# Fitting a nanobody to the ATP synthase epsilon chain

A phenylalanine on a β-strand, the only aromatic residue in the site, marks the surface where this nanobody is modelled against the ATP synthase epsilon chain of Mycobacterium tuberculosis. The structures and binding effects here are all model predictions, and experiments might show something different.

Target sequence: AELNVEIVAVDRNIWSGTAKFLFTRTTVGEIGILPRHIPLVAQLVDDAMVRVEREGEKDLRIAVDGGFLSVTEEGVSILAESAEFESEIDEAAAKQDSESDDPRIAARGRARLRAVGAID

Starting nanobody: QVQLQESGGGLVQPGGSLRLSCAASGFTFSDYDMYWVRQAPEKGLEWVSTITSKGGKTYYKDSVKGRFTVSRDNAKNTLYLQMNSLKPEDAAQYYCARLSGPTSGGPARLYRGQGTQVTVSS

Backbone model:
Amino acid sequence: AELNVEIVAVDRNIWSGTAKFLFTRTTVGEIGILPRHIPLVAQLVDDAMVRVEREGEKDLRIAVDGGFLSVTEEGVSILAESAEFESEIDEAAAKQDSESDDPRIAARGRARLRAVGAID
Amino acid sequence: QVQLQESGGGLVQPGGSLRLSCAASGFTFSDYDMYWVRQAPEKGLEWVSTITSKGGKTYYKDSVKGRFTVSRDNAKNTLYLQMNSLKPEDAAQYYCARLSGPTSGGPARLYRGQGTQVTVSS
Repeated sequence: AELNVEIVAVDRNIWSGTAKFLFTRTTVGEIGILPRHIPLVAQLVDDAMVRVEREGEKDLRIAVDGGFLSVTEEGVSILAESAEFESEIDEAAAKQDSESDDPRIAARGRARLRAVGAID
Repeated sequence: QVQLQESGGGLVQPGGSLRLSCAASGFTFSDYDMYWVRQAPEKGLEWVSTITSKGGKTYYKDSVKGRFTVSRDNAKNTLYLQMNSLKPEDAAQYYCARLSGPTSGGPARLYRGQGTQVTVSS
């Protein structure tokens, strides 16, 4: 079975397609979504990374900045204020951001580092 | 084309109430889950509430649960948010929103209006 997925940032499309599994971190904990998961809506943490595992393809890893996850019988939707694919991320800039005194910049830096695999 | 227009915002004192409305056109409203989101200055987008396409289930951010009620009238293509016991932290620009849906087959998109301002001050 496959999971239908859409990921949207406020001002641009990020990705839509099918997946075996989606993983992210919400304000109430880490969550993994398989096909036919029960309905829920949850707020993502400020430094969230979304991982989309696909049959026969490399995992997608996406840093997100603010947003929520919505699961229905049709699949999963994520709306974030902004988002970046692993391939779009400058790791050195993300590390600098992660050390910022501004909590929101630091959280975005951590999300980007998680997306590139530099931190957990 | 998809159009969403929020209204009903304004200035209230703490503890007051407002009812937001969102008029929808350009799509089959009853086929889509609808969302209320909000954004305060210099803050990120915050989810507030969700209602399923047929109105059978509602979901709320914990901090508004018990104070806010989302509803819809599919015959009038209108989404509502009743906000009671308003607090200063509820002040924000409020948007109704629709997503493409995970089975749409096209580009994933956010549809929202221009928003309506809610201000809470003593």

Numbering is sequential along each chain, with no antibody scheme. Target residues are labelled as such, and all others are the nanobody's.

At the start, Tyr35, Val37 and Trp47 gather around target Phe68. Trp47, Thr50 and Tyr59 cover target Val41, while Leu45, Leu99 and Leu110 meet target Leu79. CDR3 also reaches across target Asn4, Glu6 and Glu74. Each variant is made from and compared with the baseline, the best design so far.

## Arg109Lys

Arg109 in CDR3 only grazes target Glu6 and Val8. Against the baseline, the Arg109Lys variant is predicted to bind worse. Lysine rests on target Asn13, but the hydrogen bonds from Tyr35 to target Ser70 and from Gln39 to target Glu81 disappear, which may outweigh that contact.

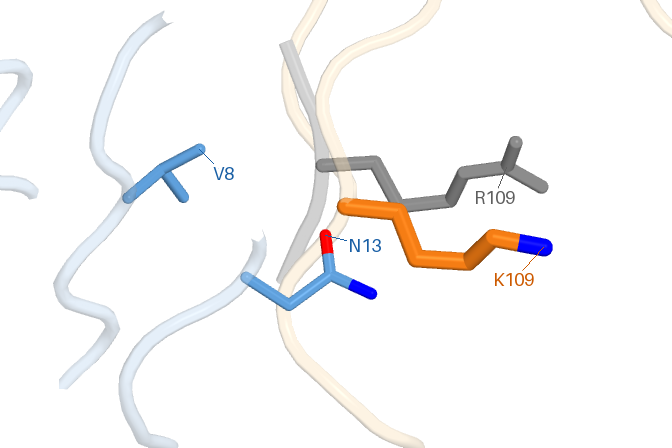
Arg109Lys beside target Val8 and Asn13, with the old side chain gray, the new one orange and target residues blue. Here and below, any dashes link polar atoms that lie close in one sampled model; the discussion ignores those that don't recur across predictions.

## Pro102Asn

Pro102 in CDR3 lies against target Asn4, Val5, Glu74 and Gly75. For Pro102Asn, predicted binding deteriorates. Asparagine hydrogen-bonds to target Glu74 but leaves the rest of the patch, suggesting that a polar bond is a poor trade for broad packing.

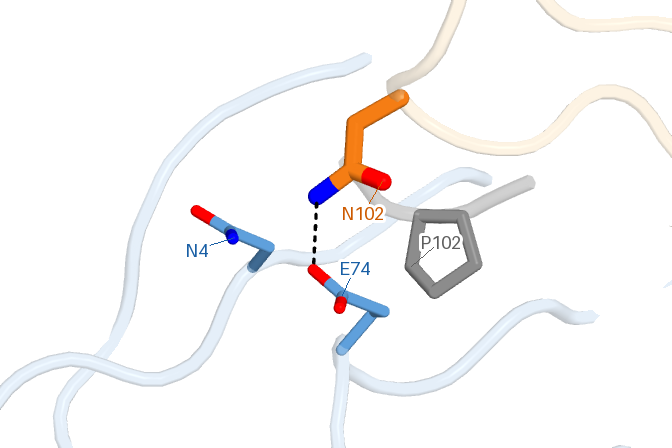
Pro102Asn near target Asn4 and Glu74, with the old binder overlaid on the new pose.

## Ala108Ser

Ala108 in CDR3 sits against target Glu6. With Ala108Ser, the complex is expected to form far less readily. Serine adds hydrogen bonds to target Glu6 and, through its backbone, target Asn13. However, Thr50 and Tyr59 leave target Val41, so accommodating the hydroxyl may disturb the wider fit.

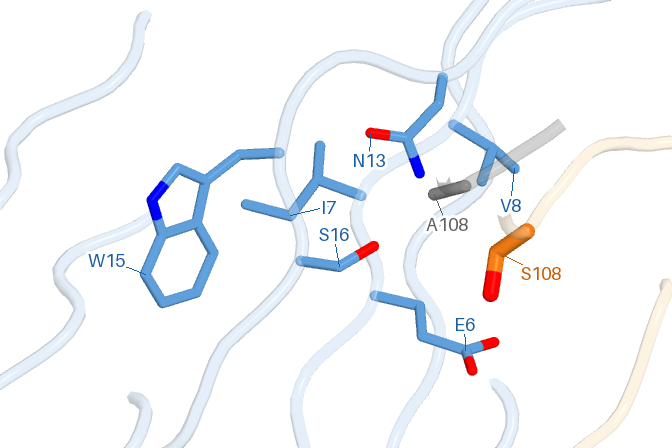
Ala108Ser among target Glu6, Val8 and Asn13.

## Ala108Gly

This mutation removes the methyl group of Ala108, which rests on target Glu6. Under Ala108Gly, computed affinity hardly moves, and alanine stays. The packing is lost, but a backbone hydrogen bond to target Asn13 and a bond from Thr103 to target Glu74 may compensate.

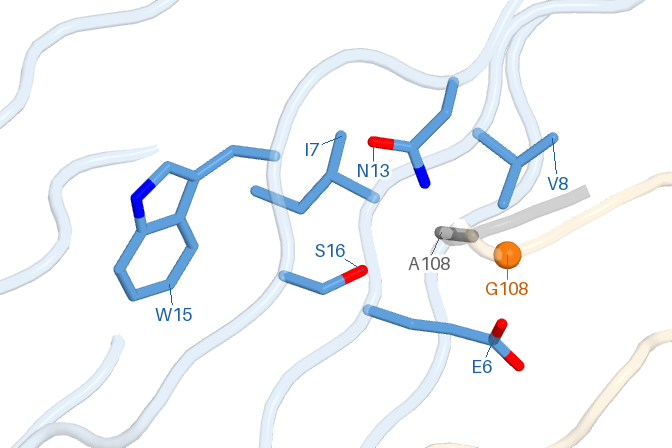
Ala108Gly among target Glu6, Asn13 and Ser16.

## Thr103Ser

Thr103 in CDR3 contacts target Asn4 and Glu74. As a result of Thr103Ser, predicted affinity increases, and this variant becomes the baseline. Serine stays against target Asn4 and hydrogen-bonds to target Glu74, while Pro102 gains target Glu6 and Val76. Dropping the methyl group may let the loop settle closer.

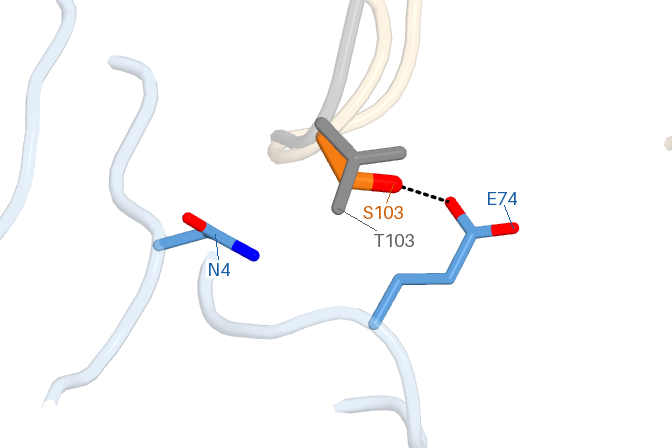
Thr103Ser beside target Asn4 and Glu74.

## Arg109Lys on the Thr103Ser baseline

With Ser103 in place, Arg109 still only brushes target Glu6 and Val8. Compared with the baseline, Arg109Lys is predicted to bind about equally, and arginine stays. Lysine skims those residues and target Asn13, apparently exchanging one loose arrangement for another.

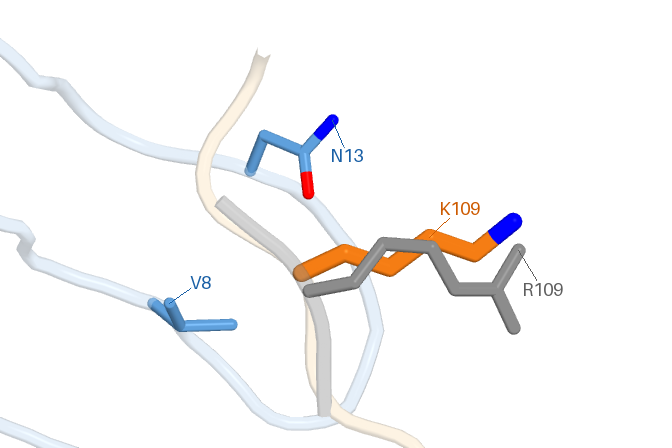
Arg109Lys near target Val8 and Asn13.

## Gly101Leu

Gly101 in CDR3 hydrogen-bonds to target Glu6 through its backbone. For Gly101Leu, modelled binding deteriorates sharply. Leucine meets target Glu74 instead, and Leu45 loses its hold on target Leu79 and Glu81. A bulky side chain probably cannot fit here without displacing other contacts.

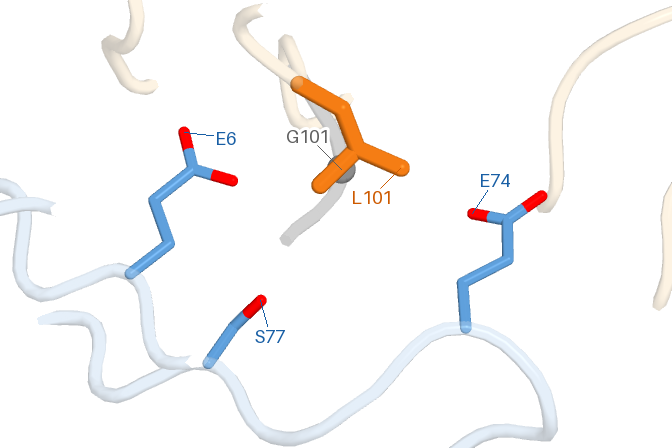
Gly101Leu among target Glu6, Glu74 and Ser77.

## Leu99Thr

Leu99 in CDR3 makes a hydrophobic contact with target Leu79. With Leu99Thr, the complex is predicted to form about as readily, so the baseline stands. Threonine keeps that contact and hydrogen-bonds to target Glu6, perhaps offsetting packing lost by Leu45 and Thr50.

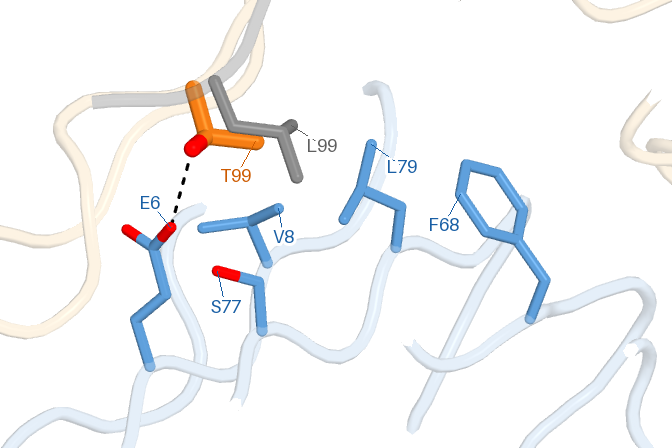
Leu99Thr among target Glu6, Phe68 and Leu79.

## Ala108Pro

Ala108 now both touches target Glu6 and makes a backbone hydrogen bond to target Asn13. Under Ala108Pro, predicted affinity moves downward. Proline keeps the bond and lies against target Asn13, Trp15 and Ser16, but the pose shifts and Tyr35 leaves target Ser70. Together with serine and glycine, this suggests little tolerance for anything larger than alanine.

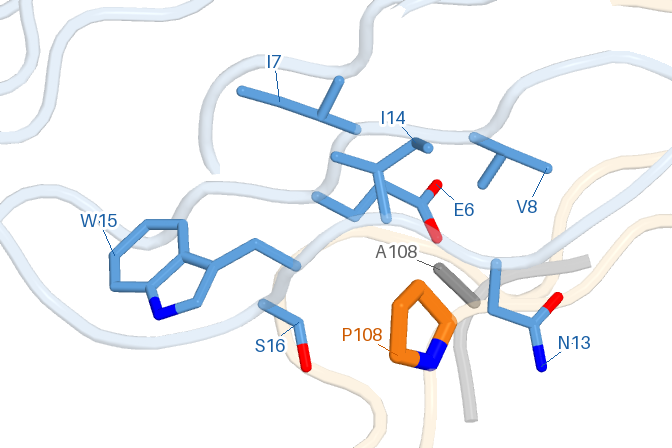
Ala108Pro among target Glu6, Asn13, Trp15 and Ser16.

## Asp33Leu

Asp33 in CDR1 has only a glancing contact with target Thr72. As a result of Asp33Leu, computed affinity decreases. Leucine reaches target Val41 in a shifted pose, and Tyr35 comes away from target Phe68 and Ser70. The new hydrophobic contact seems worth less than those it displaces.

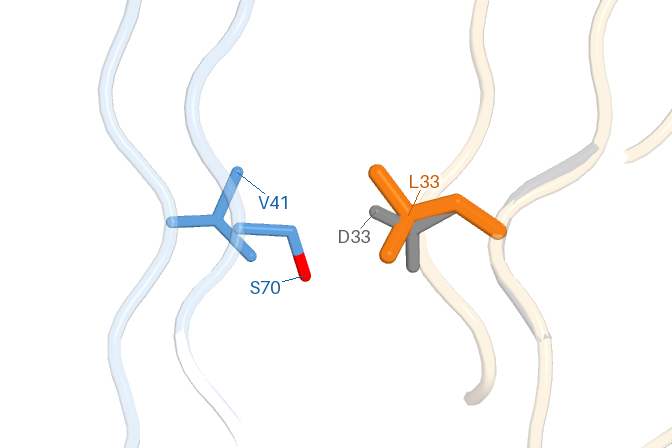
Asp33Leu near target Val41 and Ser70, with the old binder overlaid on the new pose.

## Gly101Arg

A long, positive side chain replaces Gly101, whose backbone bonds to target Glu6. Against the baseline, Gly101Arg is predicted to bind far worse. Arginine forms a salt bridge with target Glu6, yet Pro102 loses target Asn4 and Val5. Matching the charge apparently cannot repay the disruption of the loop.

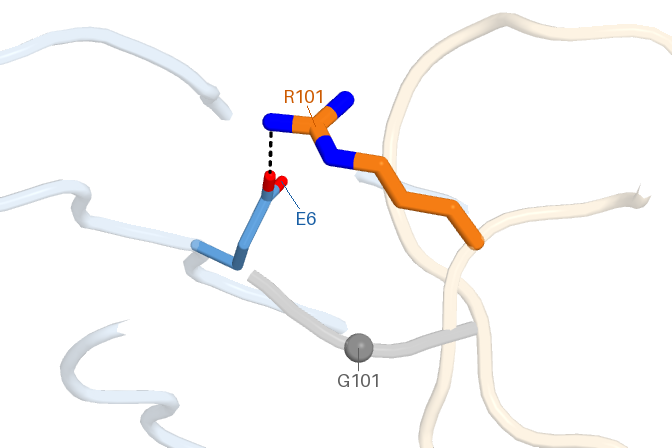
Gly101Arg beside target Glu6, with the old binder overlaid on the new pose.

## Gly101Asn

A smaller, neutral side chain now replaces the same glycine beside target Glu6. For Gly101Asn, predicted binding deteriorates. Asparagine trades the backbone bond for contact with target Glu74, and Pro102 slips off target Val5 and Val76. The penalty is milder than with leucine or arginine, consistent with crowding.

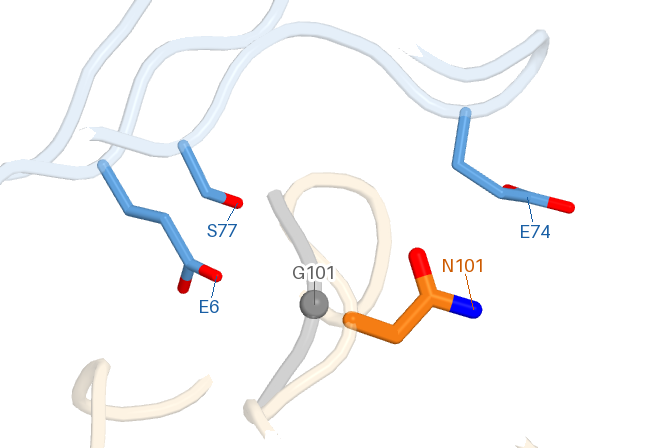
Gly101Asn among target Glu6, Glu74 and Ser77.

## Pro102Thr

In the baseline, Pro102 spans target Asn4 to Glu6 and target Glu74 to Val76. With Pro102Thr, the complex is expected to form much less readily. Threonine scarcely reaches target Glu74, and Gly101 loses its bond to target Glu6. As with asparagine, uncovering this patch is the likely cost.

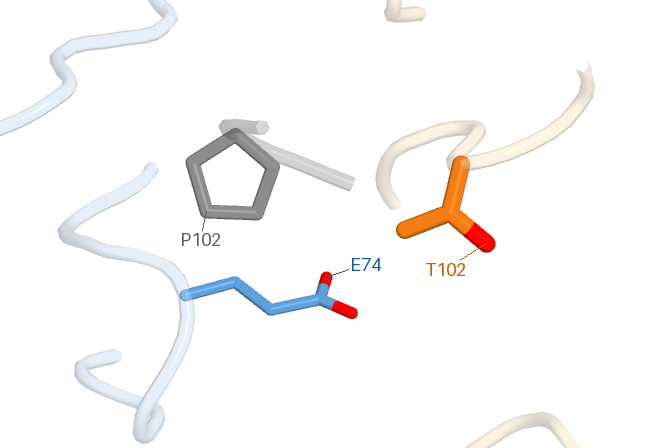
Pro102Thr near target Glu74, with the old binder overlaid on the new pose.

## Ser100His

Ser100 in CDR3 lightly touches target Glu6. Under Ser100His, modelled affinity stays about level, and serine is retained. Histidine makes the same marginal contact, so this side chain probably contributes little to the interface.

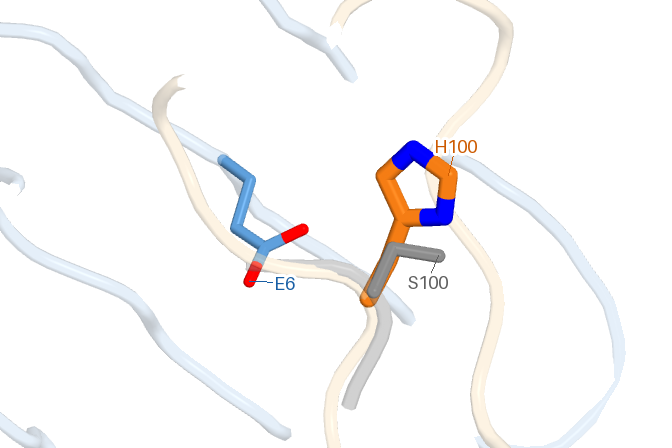
Ser100His near target Glu6.

## Leu110Ala

Leu110 in CDR3 presses against target Val10 and Leu79. As a result of Leu110Ala, predicted affinity increases, making Thr103Ser/Leu110Ala the baseline. Alanine only grazes target Val8 and Leu79, while framework Arg112 takes up target Val10. Relief of crowding is possible, though the contacts alone do not explain the gain.

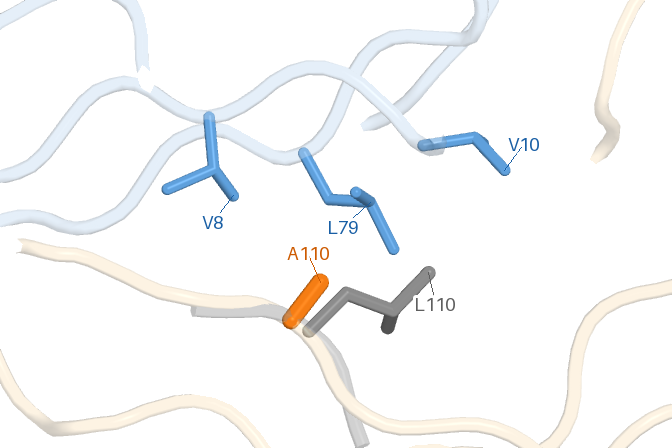
Leu110Ala among target Val8, Val10 and Leu79.

## Ser103Thr

This reversion returns a methyl group to Ser103, which touches target Asn4 and hydrogen-bonds to target Glu74. Against the baseline, Ser103Thr is predicted to be roughly equivalent, and serine stays. Threonine now keeps both interactions, suggesting that serine's earlier advantage depends on the surrounding loop.

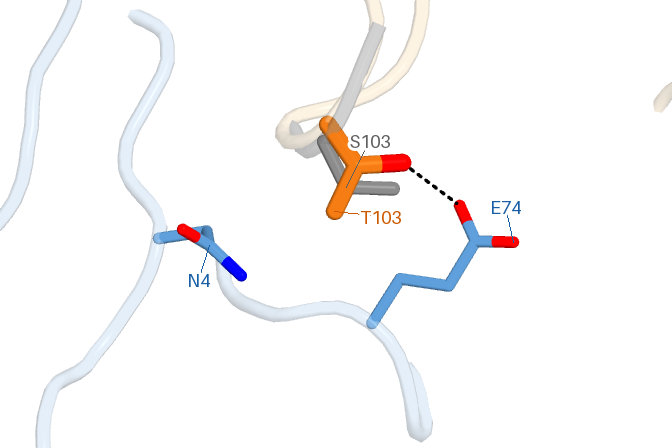
Ser103Thr beside target Asn4 and Glu74.

## Tyr59Ile

Tyr59 in CDR2 rests on target Val41. For Tyr59Ile, computed binding weakens. Isoleucine hardly reaches the valine, and Ser103 loses its bond to target Glu74. Arg109 and Ala110 gain interactions with target Asp11, but these apparently do not replace the reach of the aromatic ring.

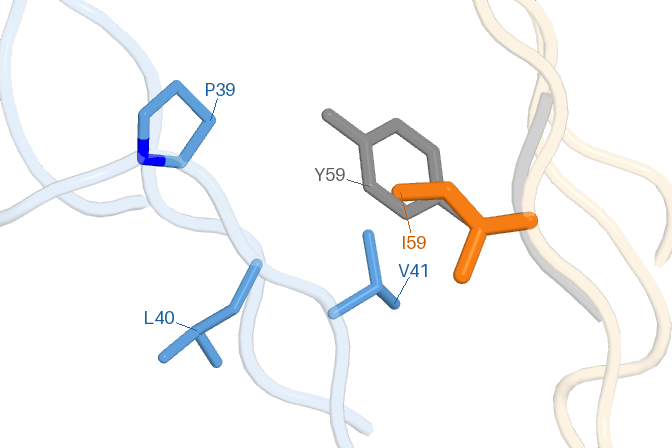
Tyr59Ile beside target Pro39, Leu40 and Val41.

## Pro102Trp

A large aromatic residue replaces Pro102 on the patch from target Asn4 to Glu6 and target Glu74 to Val76. With Pro102Trp, the complex is predicted to form about as readily, and proline stays. Tryptophan covers the same residues, although Gly101 loses its bond to target Glu6. Asparagine and threonine at position 102 also break that bond, so coverage better explains the differences.

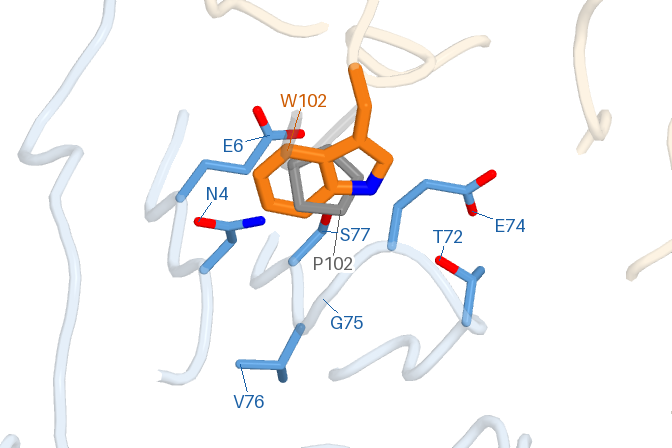
Pro102Trp among target Asn4, Glu6, Glu74 and Val76, with the old binder overlaid on the new pose.

## Arg109Lys on the Thr103Ser/Leu110Ala baseline

Arg109, now next to Ala110, remains in faint contact with target Glu6 and Val8. Under Arg109Lys, predicted affinity moves upward, and the mutation joins the baseline. Lysine lies against target Asp11 and Arg12, forming a salt bridge with the aspartate, and the backbone of Ala110 hydrogen-bonds to those of target Ala9 and Asp11. Only Leu110Ala separates this background from the one where lysine is neutral, so the smaller neighbour probably lets this segment approach the target loop.

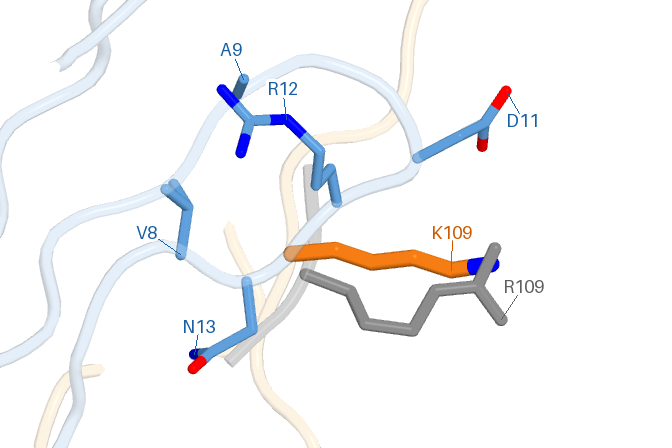
Arg109Lys among target Ala9, Asp11 and Arg12.

## Thr103Ser/Arg109Lys/Leu110Ala

The best design overall carries these three CDR3 mutations and is predicted to bind far better than the starting nanobody, with a confidently modelled interface.

Final nanobody: QVQLQESGGGLVQPGGSLRLSCAASGFTFSDYDMYWVRQAPEKGLEWVSTITSKGGKTYYKDSVKGRFTVSRDNAKNTLYLQMNSLKPEDAAQYYCARLSGPSSGGPAKAYRGQGTQVTVSS

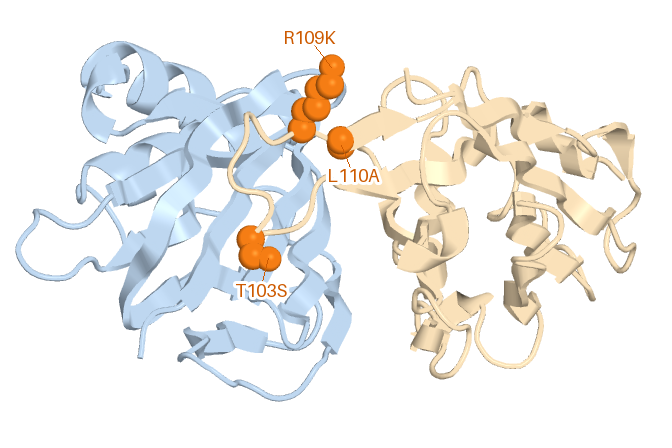
The whole final complex, with the target pale blue, the nanobody pale orange and the side chains of Ser103, Lys109 and Ala110 as orange spheres.

## What this target wants from a binder

The predictions favor an aromatic and aliphatic core: Tyr35, Val37 and Trp47 around target Phe68, Leu45 and Leu99 on target Leu79, and Tyr59 on target Val41. Most of this rests on modelled contacts, since only positions 59 and 99 are varied. Tyrosine fares better than isoleucine at 59, while 99 accepts threonine.

In CDR3, they favor glycine at 101 and a ring at 102, proline or tryptophan, that covers the patch around target Val5 and Val76. Position 103 suits a small hydroxyl side chain facing target Glu74, and 108 suits alanine or glycine. Lysine at 109 helps once alanine occupies 110, where the pair offers a salt bridge and backbone pairing around target Asp11.

The predictions disfavor added bulk at 101 or 108, small polar residues at 102 and leucine at 33. Several of these gain a hydrogen bond, salt bridge or hydrophobic contact while giving up packing elsewhere, so a new contact is best judged by what happens to the whole interface.